# Editing a nanobody against a DUF6074 family protein

The target is a DUF6074 family protein from Phyllobacteriaceae.

Target sequence: MQSTVTAFPLSRQQKLVRGIADVLRCKRGDDATLFWRDAAKALMQNLIARGVDARSAQDEVRGLFYAVMGEMEADVQAQKGRAPF

Starting nanobody, numbered sequentially along the chain: QVKLEESGGGLVQAGGSLRLSCAASERSLSLYPMAWFRQAPGAEREFVAVINPAFDEIYYADSVKGRFTISRDNAKVTVYLQMNNLKREDTAVYFCAVLRGPGRLIAPSSYDYWGQGTQVTVSS

Modelled complex:
């Protein structure tokens, strides 16, 4: 049975984290900021609509942000560790 | 590699205004918090203001609240500090910094990248 949003933290949903990271990697400046803020608002509203309190929803979305940024930076660390160029 | 370039410092009379700029030269991503800190001679670096674009958050030190405004260029990874009603105690080197990850927004030790600083001198 598929887990509900309230039972599974956003930061641990690998497809969501990777999907957002892939989009942000292709965006620059304000486009990246607007995309993230719109996604964060939609996710926050969805969590609240499903009964998650506002503070918990905020914590979930912040955790997701750091998971996404960590995903984007992990590839750079692996390349840095093998060869400088 | 992230490089931060501050500009806009100078000599100004008390009561006057200055606008500082900080541009990140490398990053296409503008989601990280960017902050201003300042350091007067013989003093420790102190927090001035921070903008966190990912969550639309802005904070100020009590000593500058109402006089300084931090803002961000929507088209660039550039942050501004508008400094109005300047006082002699605002004299310091002003540093721009970027926080890459979880950390305390007001703590200098949390910040990973720093600019070289720009001098602000307020005369009577």
């Amino acid at each position: 049975m598929q887990s509900t949003v309230t039972a599974f933290p956003l930061s641990r949903q690998q497809k969501l984290v990777r999907g957002i990271a892939d989009v942000l990697r292709c965006k620059r400046g304000d486009d990246a900021t607007l995309f993230w803020r719109d996604a964060a608002k939609a996710l926050m509203q969805n969590l609240i609509a499903r009964g998650v309190d506002a503070r918990s929803a905020q914590d979930e979305v912040r955790g997701l942000f750091y998971a996404v940024m960590g995903e984007m930076e992990a590839d750079v660390q692996a390349q840095k560790g093998r060869a400088p160029f | 590699q992230v490089k931060l370039e501050e500009s806009g410092g100078g000599l100004v009379q008390a009561g006057g205004s200055l606008r500082l700029s900080c541009a990140a030269s490398e990053r296409s991503l503008s989601l990280y918090p960017m902050a201003w800190f300042r350091q007067a001679p013989g003093a420790e670096r102190e927090f001035v203001a921070v903008i966190n674009p990912a969550f639309d958050e802005i904070y100020y030190a009590d000593s500058v609240k109402g006089r300084f405004t931090i803002s961000r260029d929507n088209a660039k990874v550039t942050v501004y500090l508008q400094m109005n009603n300047l006082k002699r105690e605002d004299t310091a080197v002003y540093f721009c910094a970027v926080l890459r990850g979880p950390g305390r927004l007001i703590a200098p030790s949390s910040y990973d990248y720093w600019g070289q600083g720009t001098q602000v001198t307020v005369s009577s």

All structures and changes in binding described here are computed predictions, not measurements.

## 1. S30K, E57D and P102L

Problem: What happens when S30K, E57D and P102L alter all three of the nanobody's CDR loops?

Solution: Predicted affinity falls sharply, and the starting nanobody remains the working design. Originally, binder Ser30 grazes target Gly29 and Thr33, Glu57 forms a salt bridge with target Arg62, and Pro102 rests on target Tyr66. The variant has no reliable pose, and no single edit can be blamed.

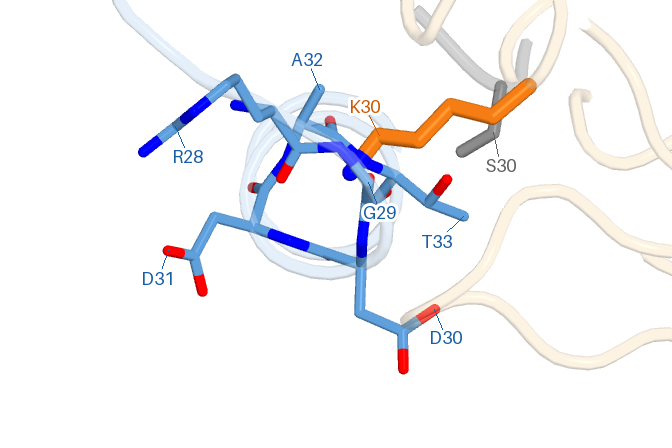
S30K near target Gly29 and Thr33, overlaid on the earlier pose, with the old side chain gray, the new one orange and target residues blue. Dashes in these pictures mark polar contacts in a single prediction; the text follows the consensus of the predictions, so the two can differ.

## 2. L31D, Y32F and D56W

Problem: How does the nanobody fare with L31D and Y32F in CDR1 and D56W in CDR2?

Solution: Predicted affinity falls steeply, with no dependable pose. Binder Leu31 ordinarily nestles against target Leu24, Thr33, Trp36 and Phe65, a mostly nonpolar patch unlikely to suit aspartate. The other edits remove the hydroxyl that bonds to target Glu73 and the charge that pairs with target Arg37. Any of these could contribute.

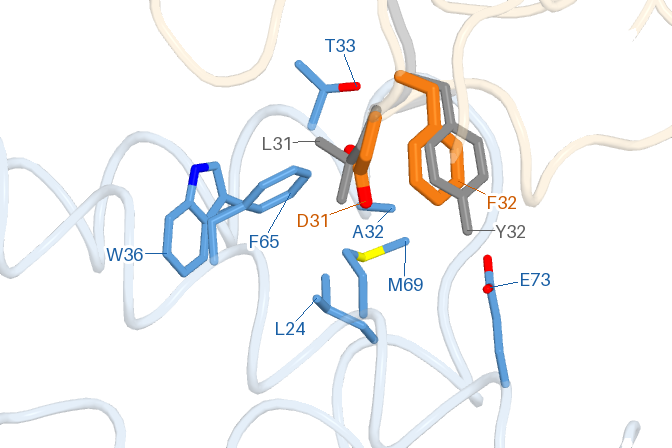
L31D and Y32F overlaid on the earlier pose, near target Trp36, Phe65 and Glu73.

## 3. L29M, N52W and A54N

Problem: What follows from L29M in CDR1 with N52W and A54N in CDR2?

Solution: A large fall in predicted affinity follows, and the pose is uncertain. In the working design, Leu29 has no lasting target contact and Asn52 only brushes target Arg62. Binder Ala54 lies against target Phe65 and hydrogen-bonds through its backbone to target Trp36. Bulkier residues may crowd CDR2, though the edits cannot be separated.

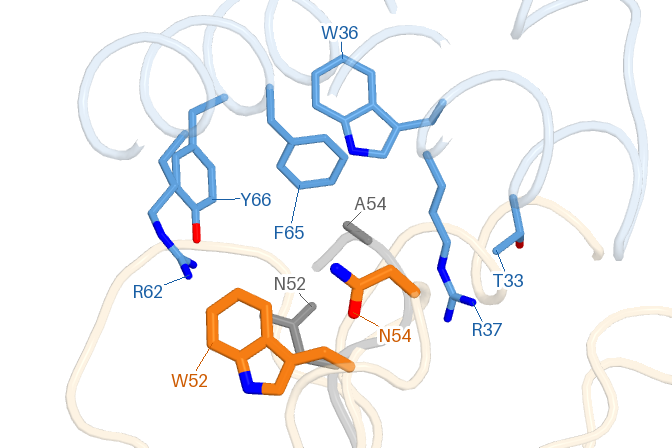
A54N and N52W overlaid on the earlier pose, near target Trp36, Arg62 and Phe65.

## 4. L31S, A54V and R100M

Problem: What do L31S, A54V and R100M, one in each CDR, do together?

Solution: Predicted affinity again falls heavily, without a trustworthy pose. Serine offers less nonpolar surface than binder Leu31, valine adds bulk beside target Trp36 and Phe65, and methionine cannot reproduce binder Arg100's salt bridge with target Glu73. Each is a plausible cause.

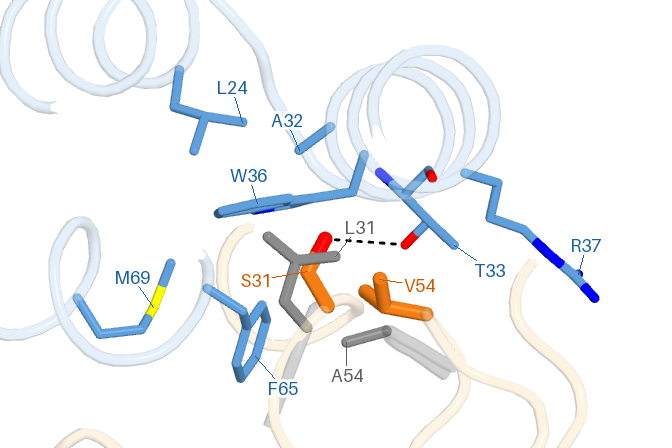
L31S and A54V among target Leu24, Trp36 and Phe65.

## 5. S28F

Problem: What does S28F, an aromatic ring in place of a CDR1 serine, do?

Solution: Predicted affinity rises, and this variant becomes the working design. Binder Ser28 has no consistent partner, whereas Phe28 lies against target Glu73 and Val76, probably covering helix surface that serine cannot reach. Binder Glu26 also gains a salt bridge with target Lys80, and binder Leu31 now meets target Met69.

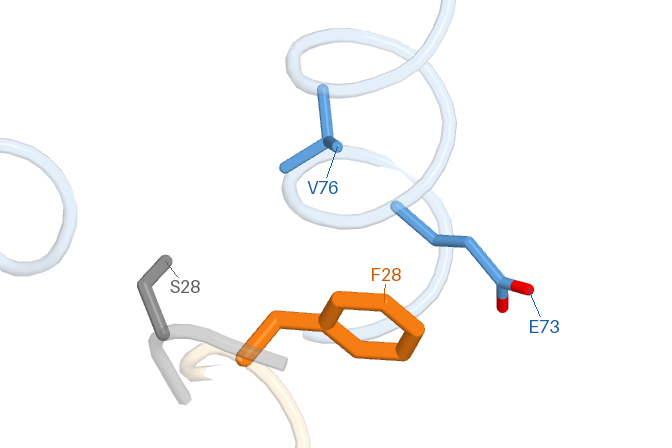
S28F beside target Glu73 and Val76, with the old binder overlaid on the new pose.

## 6. N52D

Problem: How does N52D, which adds a negative charge to CDR2, affect the design?

Solution: Predicted affinity falls, so Asn52 stays. Asparagine only skims target Arg62, while aspartate forms a salt bridge with it. That gain does not explain the result. Perhaps, with binder Glu57 already paired to this arginine, another acid costs more in repulsion and lost hydration than it returns.

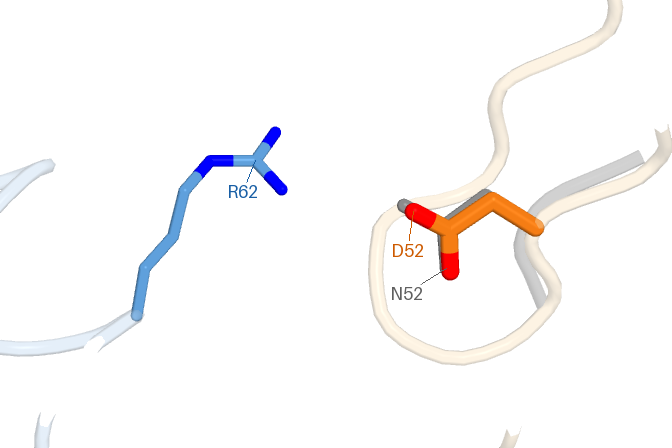
N52D beside target Arg62.

## 7. G101R

Problem: What happens when G101R gives a CDR3 glycine a long, charged side chain?

Solution: Predicted affinity rises, and Arg101 joins the working design. Both glycine and arginine make only glancing contact with target Tyr66, so the contacts offer no explanation. Reduced loop flexibility is one possibility.

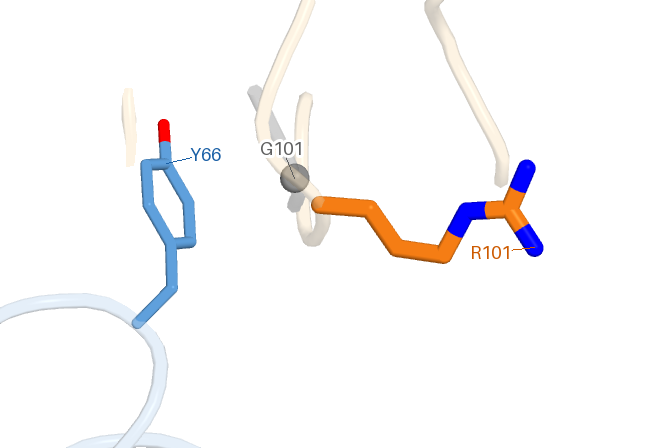
G101R near target Tyr66.

## 8. F55I

Problem: What is the effect of F55I, which swaps one hydrophobic CDR2 residue for another?

Solution: Predicted affinity falls a long way. Binder Phe55 fits among target Trp36, Val61, Arg62 and Phe65, but the isoleucine variant finds no convincing pose. The site seems to need the shape of a flat ring as well as its hydrophobicity.

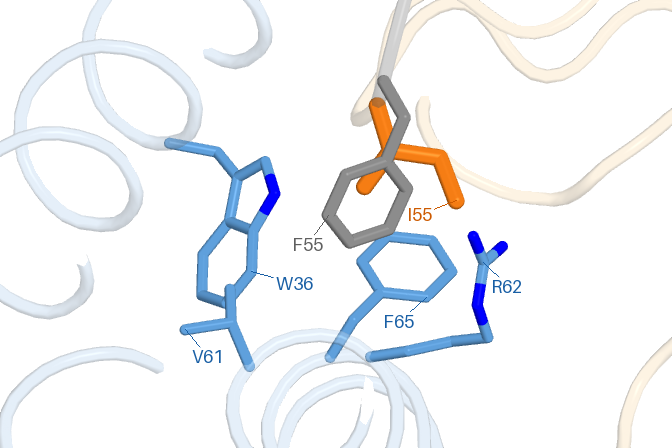
F55I among target Trp36, Val61, Arg62 and Phe65.

## 9. D56E, L99A and R101F

Problem: How does D56E in CDR2 combine with L99A and R101F in CDR3?

Solution: Predicted affinity falls, and none is adopted. Like aspartate, binder Glu56 packs and forms a salt bridge with target Arg37. Binder Ala99 loses leucine's faint contact with target Tyr66, while Phe101 keeps arginine's.

Elsewhere, binder Tyr113 gains a hydrogen bond to target Glu73, binder Tyr32 loses its bond and packing there, and binder Phe55 leaves target Val61. These losses may matter, but cannot be traced to one edit.

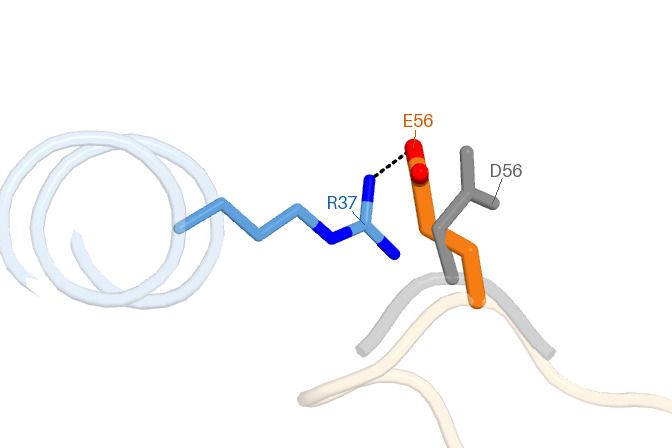
D56E beside target Arg37.

## 10. P53I

Problem: What changes when P53I replaces a proline in CDR2?

Solution: Predicted affinity holds about level, and the working design keeps proline. Either residue hydrogen-bonds to target Arg37 through its backbone, which may explain the tolerance. Binder Phe28 gains packing on target Met69, while binder Tyr32 loses it on target Phe65.

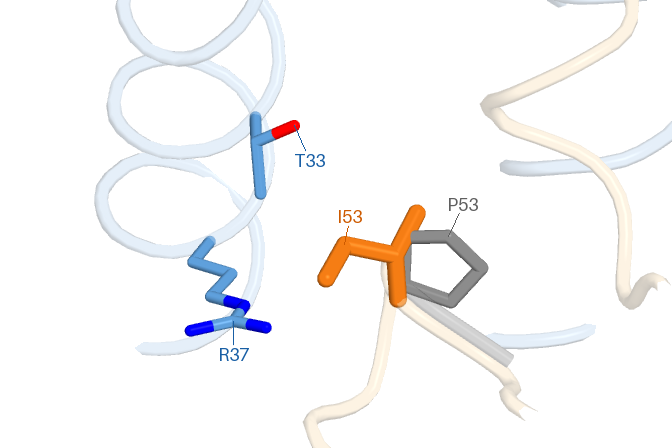
P53I near target Thr33 and Arg37.

## 11. A54R

Problem: What does A54R do in the middle of CDR2?

Solution: Predicted affinity falls drastically, and no credible pose emerges. Binder Ala54 sits close against target Trp36 and Phe65. Arginine is probably too large for that space, and would bring positive charge near target Arg37.

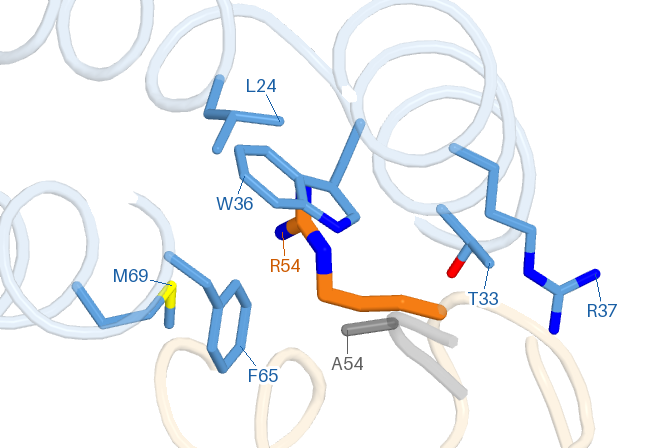
A54R overlaid on the earlier pose, near target Trp36, Arg37 and Phe65.

## 12. S109E

Problem: How does the design respond to S109E in CDR3?

Solution: Predicted affinity is essentially unchanged, and serine stays. Neither side chain has a stable target contact, so the added charge apparently has nothing to act on.

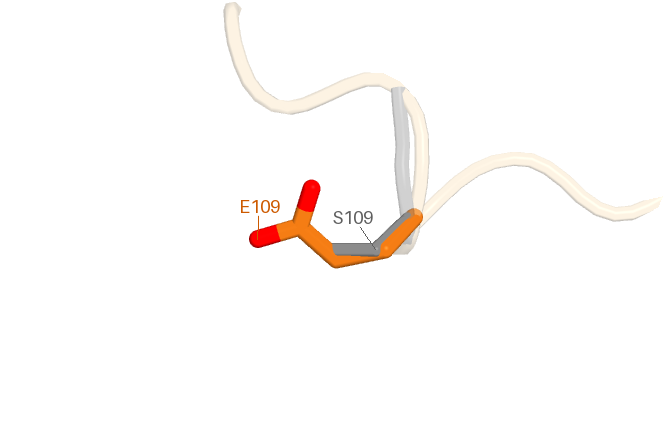
S109E, with no target residue close enough to be drawn.

## 13. E57M

Problem: What results from E57M, an uncharged residue of similar length in CDR2?

Solution: The fall in predicted affinity is large. Binder Glu57's salt bridge with target Arg62 disappears, and methionine finds no lasting partner. Binder Tyr32 also stops packing on target Glu73. The charge pair looks important, and the first variant's shorter aspartate hints that reach may matter too.

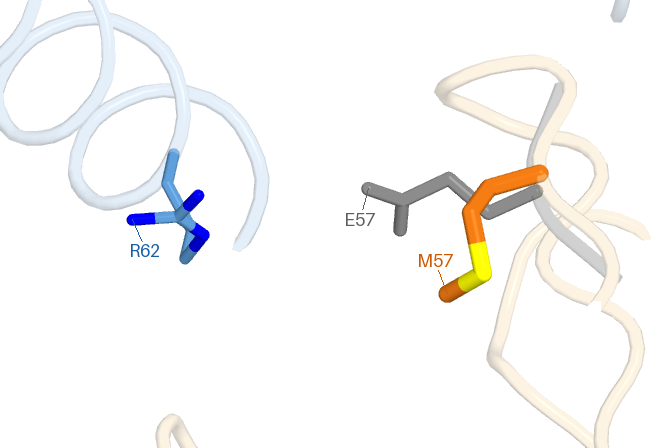
E57M near target Arg62.

## 14. F55Y

Problem: What happens when F55Y adds a hydroxyl to this CDR2 ring?

Solution: Predicted affinity falls sharply. Binder Tyr55 still lies on target Arg62 but gives up phenylalanine's packing on target Trp36, Val61 and Phe65. Binder Ala54 and Asn74 lose hydrogen bonds to target Trp36 and Asp30, respectively, and binder Tyr32 no longer packs on target Glu73. Together with F55I, this suggests a snug site suited to an unsubstituted ring.

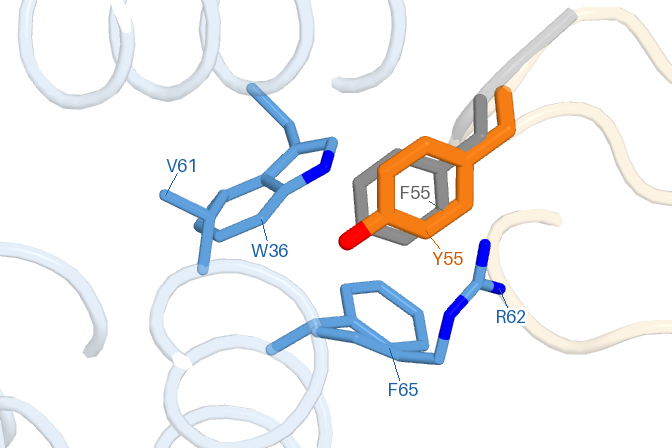
F55Y among target Trp36, Val61, Arg62 and Phe65.

## 15. A54V

Problem: What does A54V in CDR2 do by itself?

Solution: Predicted affinity falls steeply. Valine keeps alanine's contact with target Phe65 and adds packing on target Trp36, but the backbone hydrogen bond to Trp36 is lost. Binder Phe55 also parts from that tryptophan. Extra bulk probably displaces the loop, consistent with the asparagine and arginine variants here.

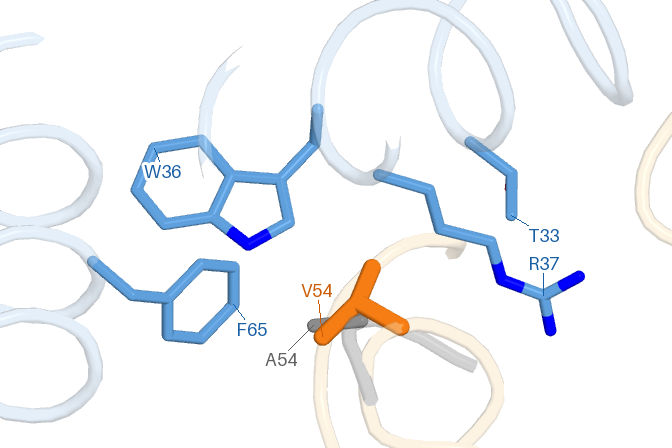
A54V beside target Trp36 and Phe65.

## 16. F28S, L31I and Y32F

Problem: How do F28S, L31I and Y32F, all in CDR1, change the design?

Solution: Predicted affinity falls heavily. Binder Ser28 merely brushes target Met72, surrendering the ring's contacts with target Glu73 and Val76. Binder Ile31 keeps target Leu24 and Phe65 but trades Thr33 and Met69 for Trp36. Binder Phe32 keeps target Phe65 and Met69 but loses Tyr66 and Glu73, including the hydrogen bond.

The salt bridge from binder Glu26 to target Lys80 also goes. Undoing S28F probably contributes, though the other edits' shares are unknown.

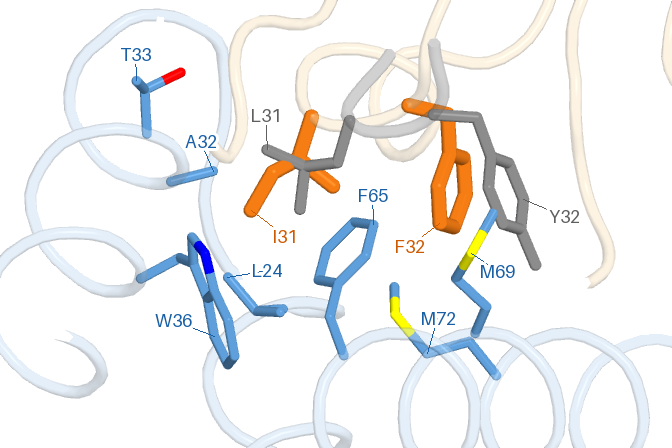
L31I and Y32F near target Leu24, Trp36, Phe65 and Met69.

## 17. R27D, P53I and L99A

Problem: What comes of R27D in CDR1, P53I in CDR2 and L99A in CDR3?

Solution: Predicted affinity rises, and all three enter the working design. Binder Arg27 hydrogen-bonds to the backbone of target Lys27, whereas Asp27 forms a salt bridge with target Arg28. Binder Ile53 retains the backbone bond to target Arg37, and Ala99, like leucine, grazes target Tyr66. Binder Phe28 extends onto target Met69 and Met72, while binder Leu31 leaves target Leu24.

An acid plausibly suits this basic stretch of the target, and P53I alone changes little, but no variant isolates R27D.

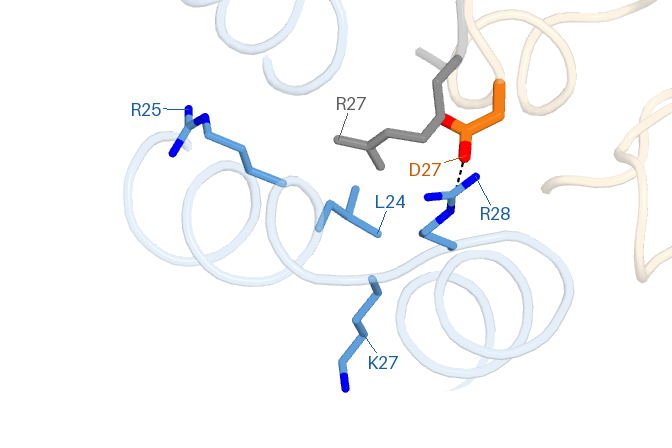
R27D near target Arg25, Lys27 and Arg28.

## What the predictions favor against this target

The best design carries R27D, S28F, P53I, L99A and G101R. Its modelled interface is confident, and its predicted affinity is far above that of the starting nanobody.

Best design: QVKLEESGGGLVQAGGSLRLSCAASEDFLSLYPMAWFRQAPGAEREFVAVINIAFDEIYYADSVKGRFTISRDNAKVTVYLQMNNLKREDTAVYFCAVARRPGRLIAPSSYDYWGQGTQVTVSS

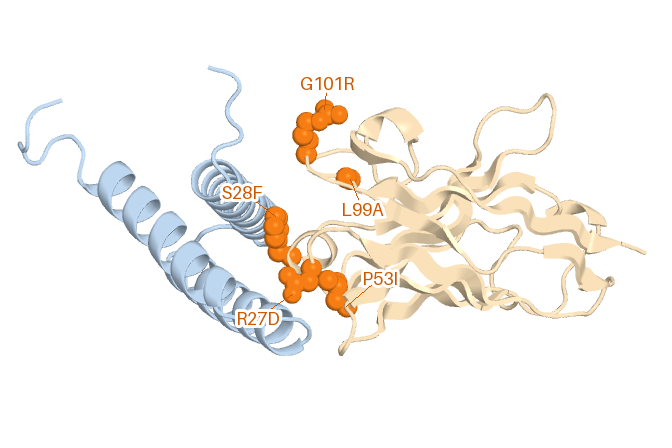
The whole final complex, with the target pale blue, the binder pale orange and side chains that differ from the start as orange spheres.

The predictions favor a close nonpolar fit to the target's helices. In CDR2, that means a small Ala54 beside target Trp36 and Phe65, with Phe55 next to it. In CDR1, they favor Phe28 across target Met69, Met72, Glu73 and Val76. Binder Leu31 and Tyr32 cover target Phe65 and Met69 and seem worth keeping, though neither is tested alone.

Around this core, the favored design matches charges. Binder Glu57 pairs with target Arg62, the best-supported pairing, while binder Glu26, Asp27 and Asp56 meet target Lys80, Arg28 and Arg37, respectively. Binder Arg100 and framework Arg72 meet target Glu73 and Asp30. Arginine is preferred to glycine at binder position 101 for unclear reasons, and positions 53 and 109 tolerate the edits tried.

The predictions argue against enlarging binder Ala54, replacing Phe55 even with a similar residue, removing Glu57's charge, or adding an acid at position 52, despite the salt bridge it makes.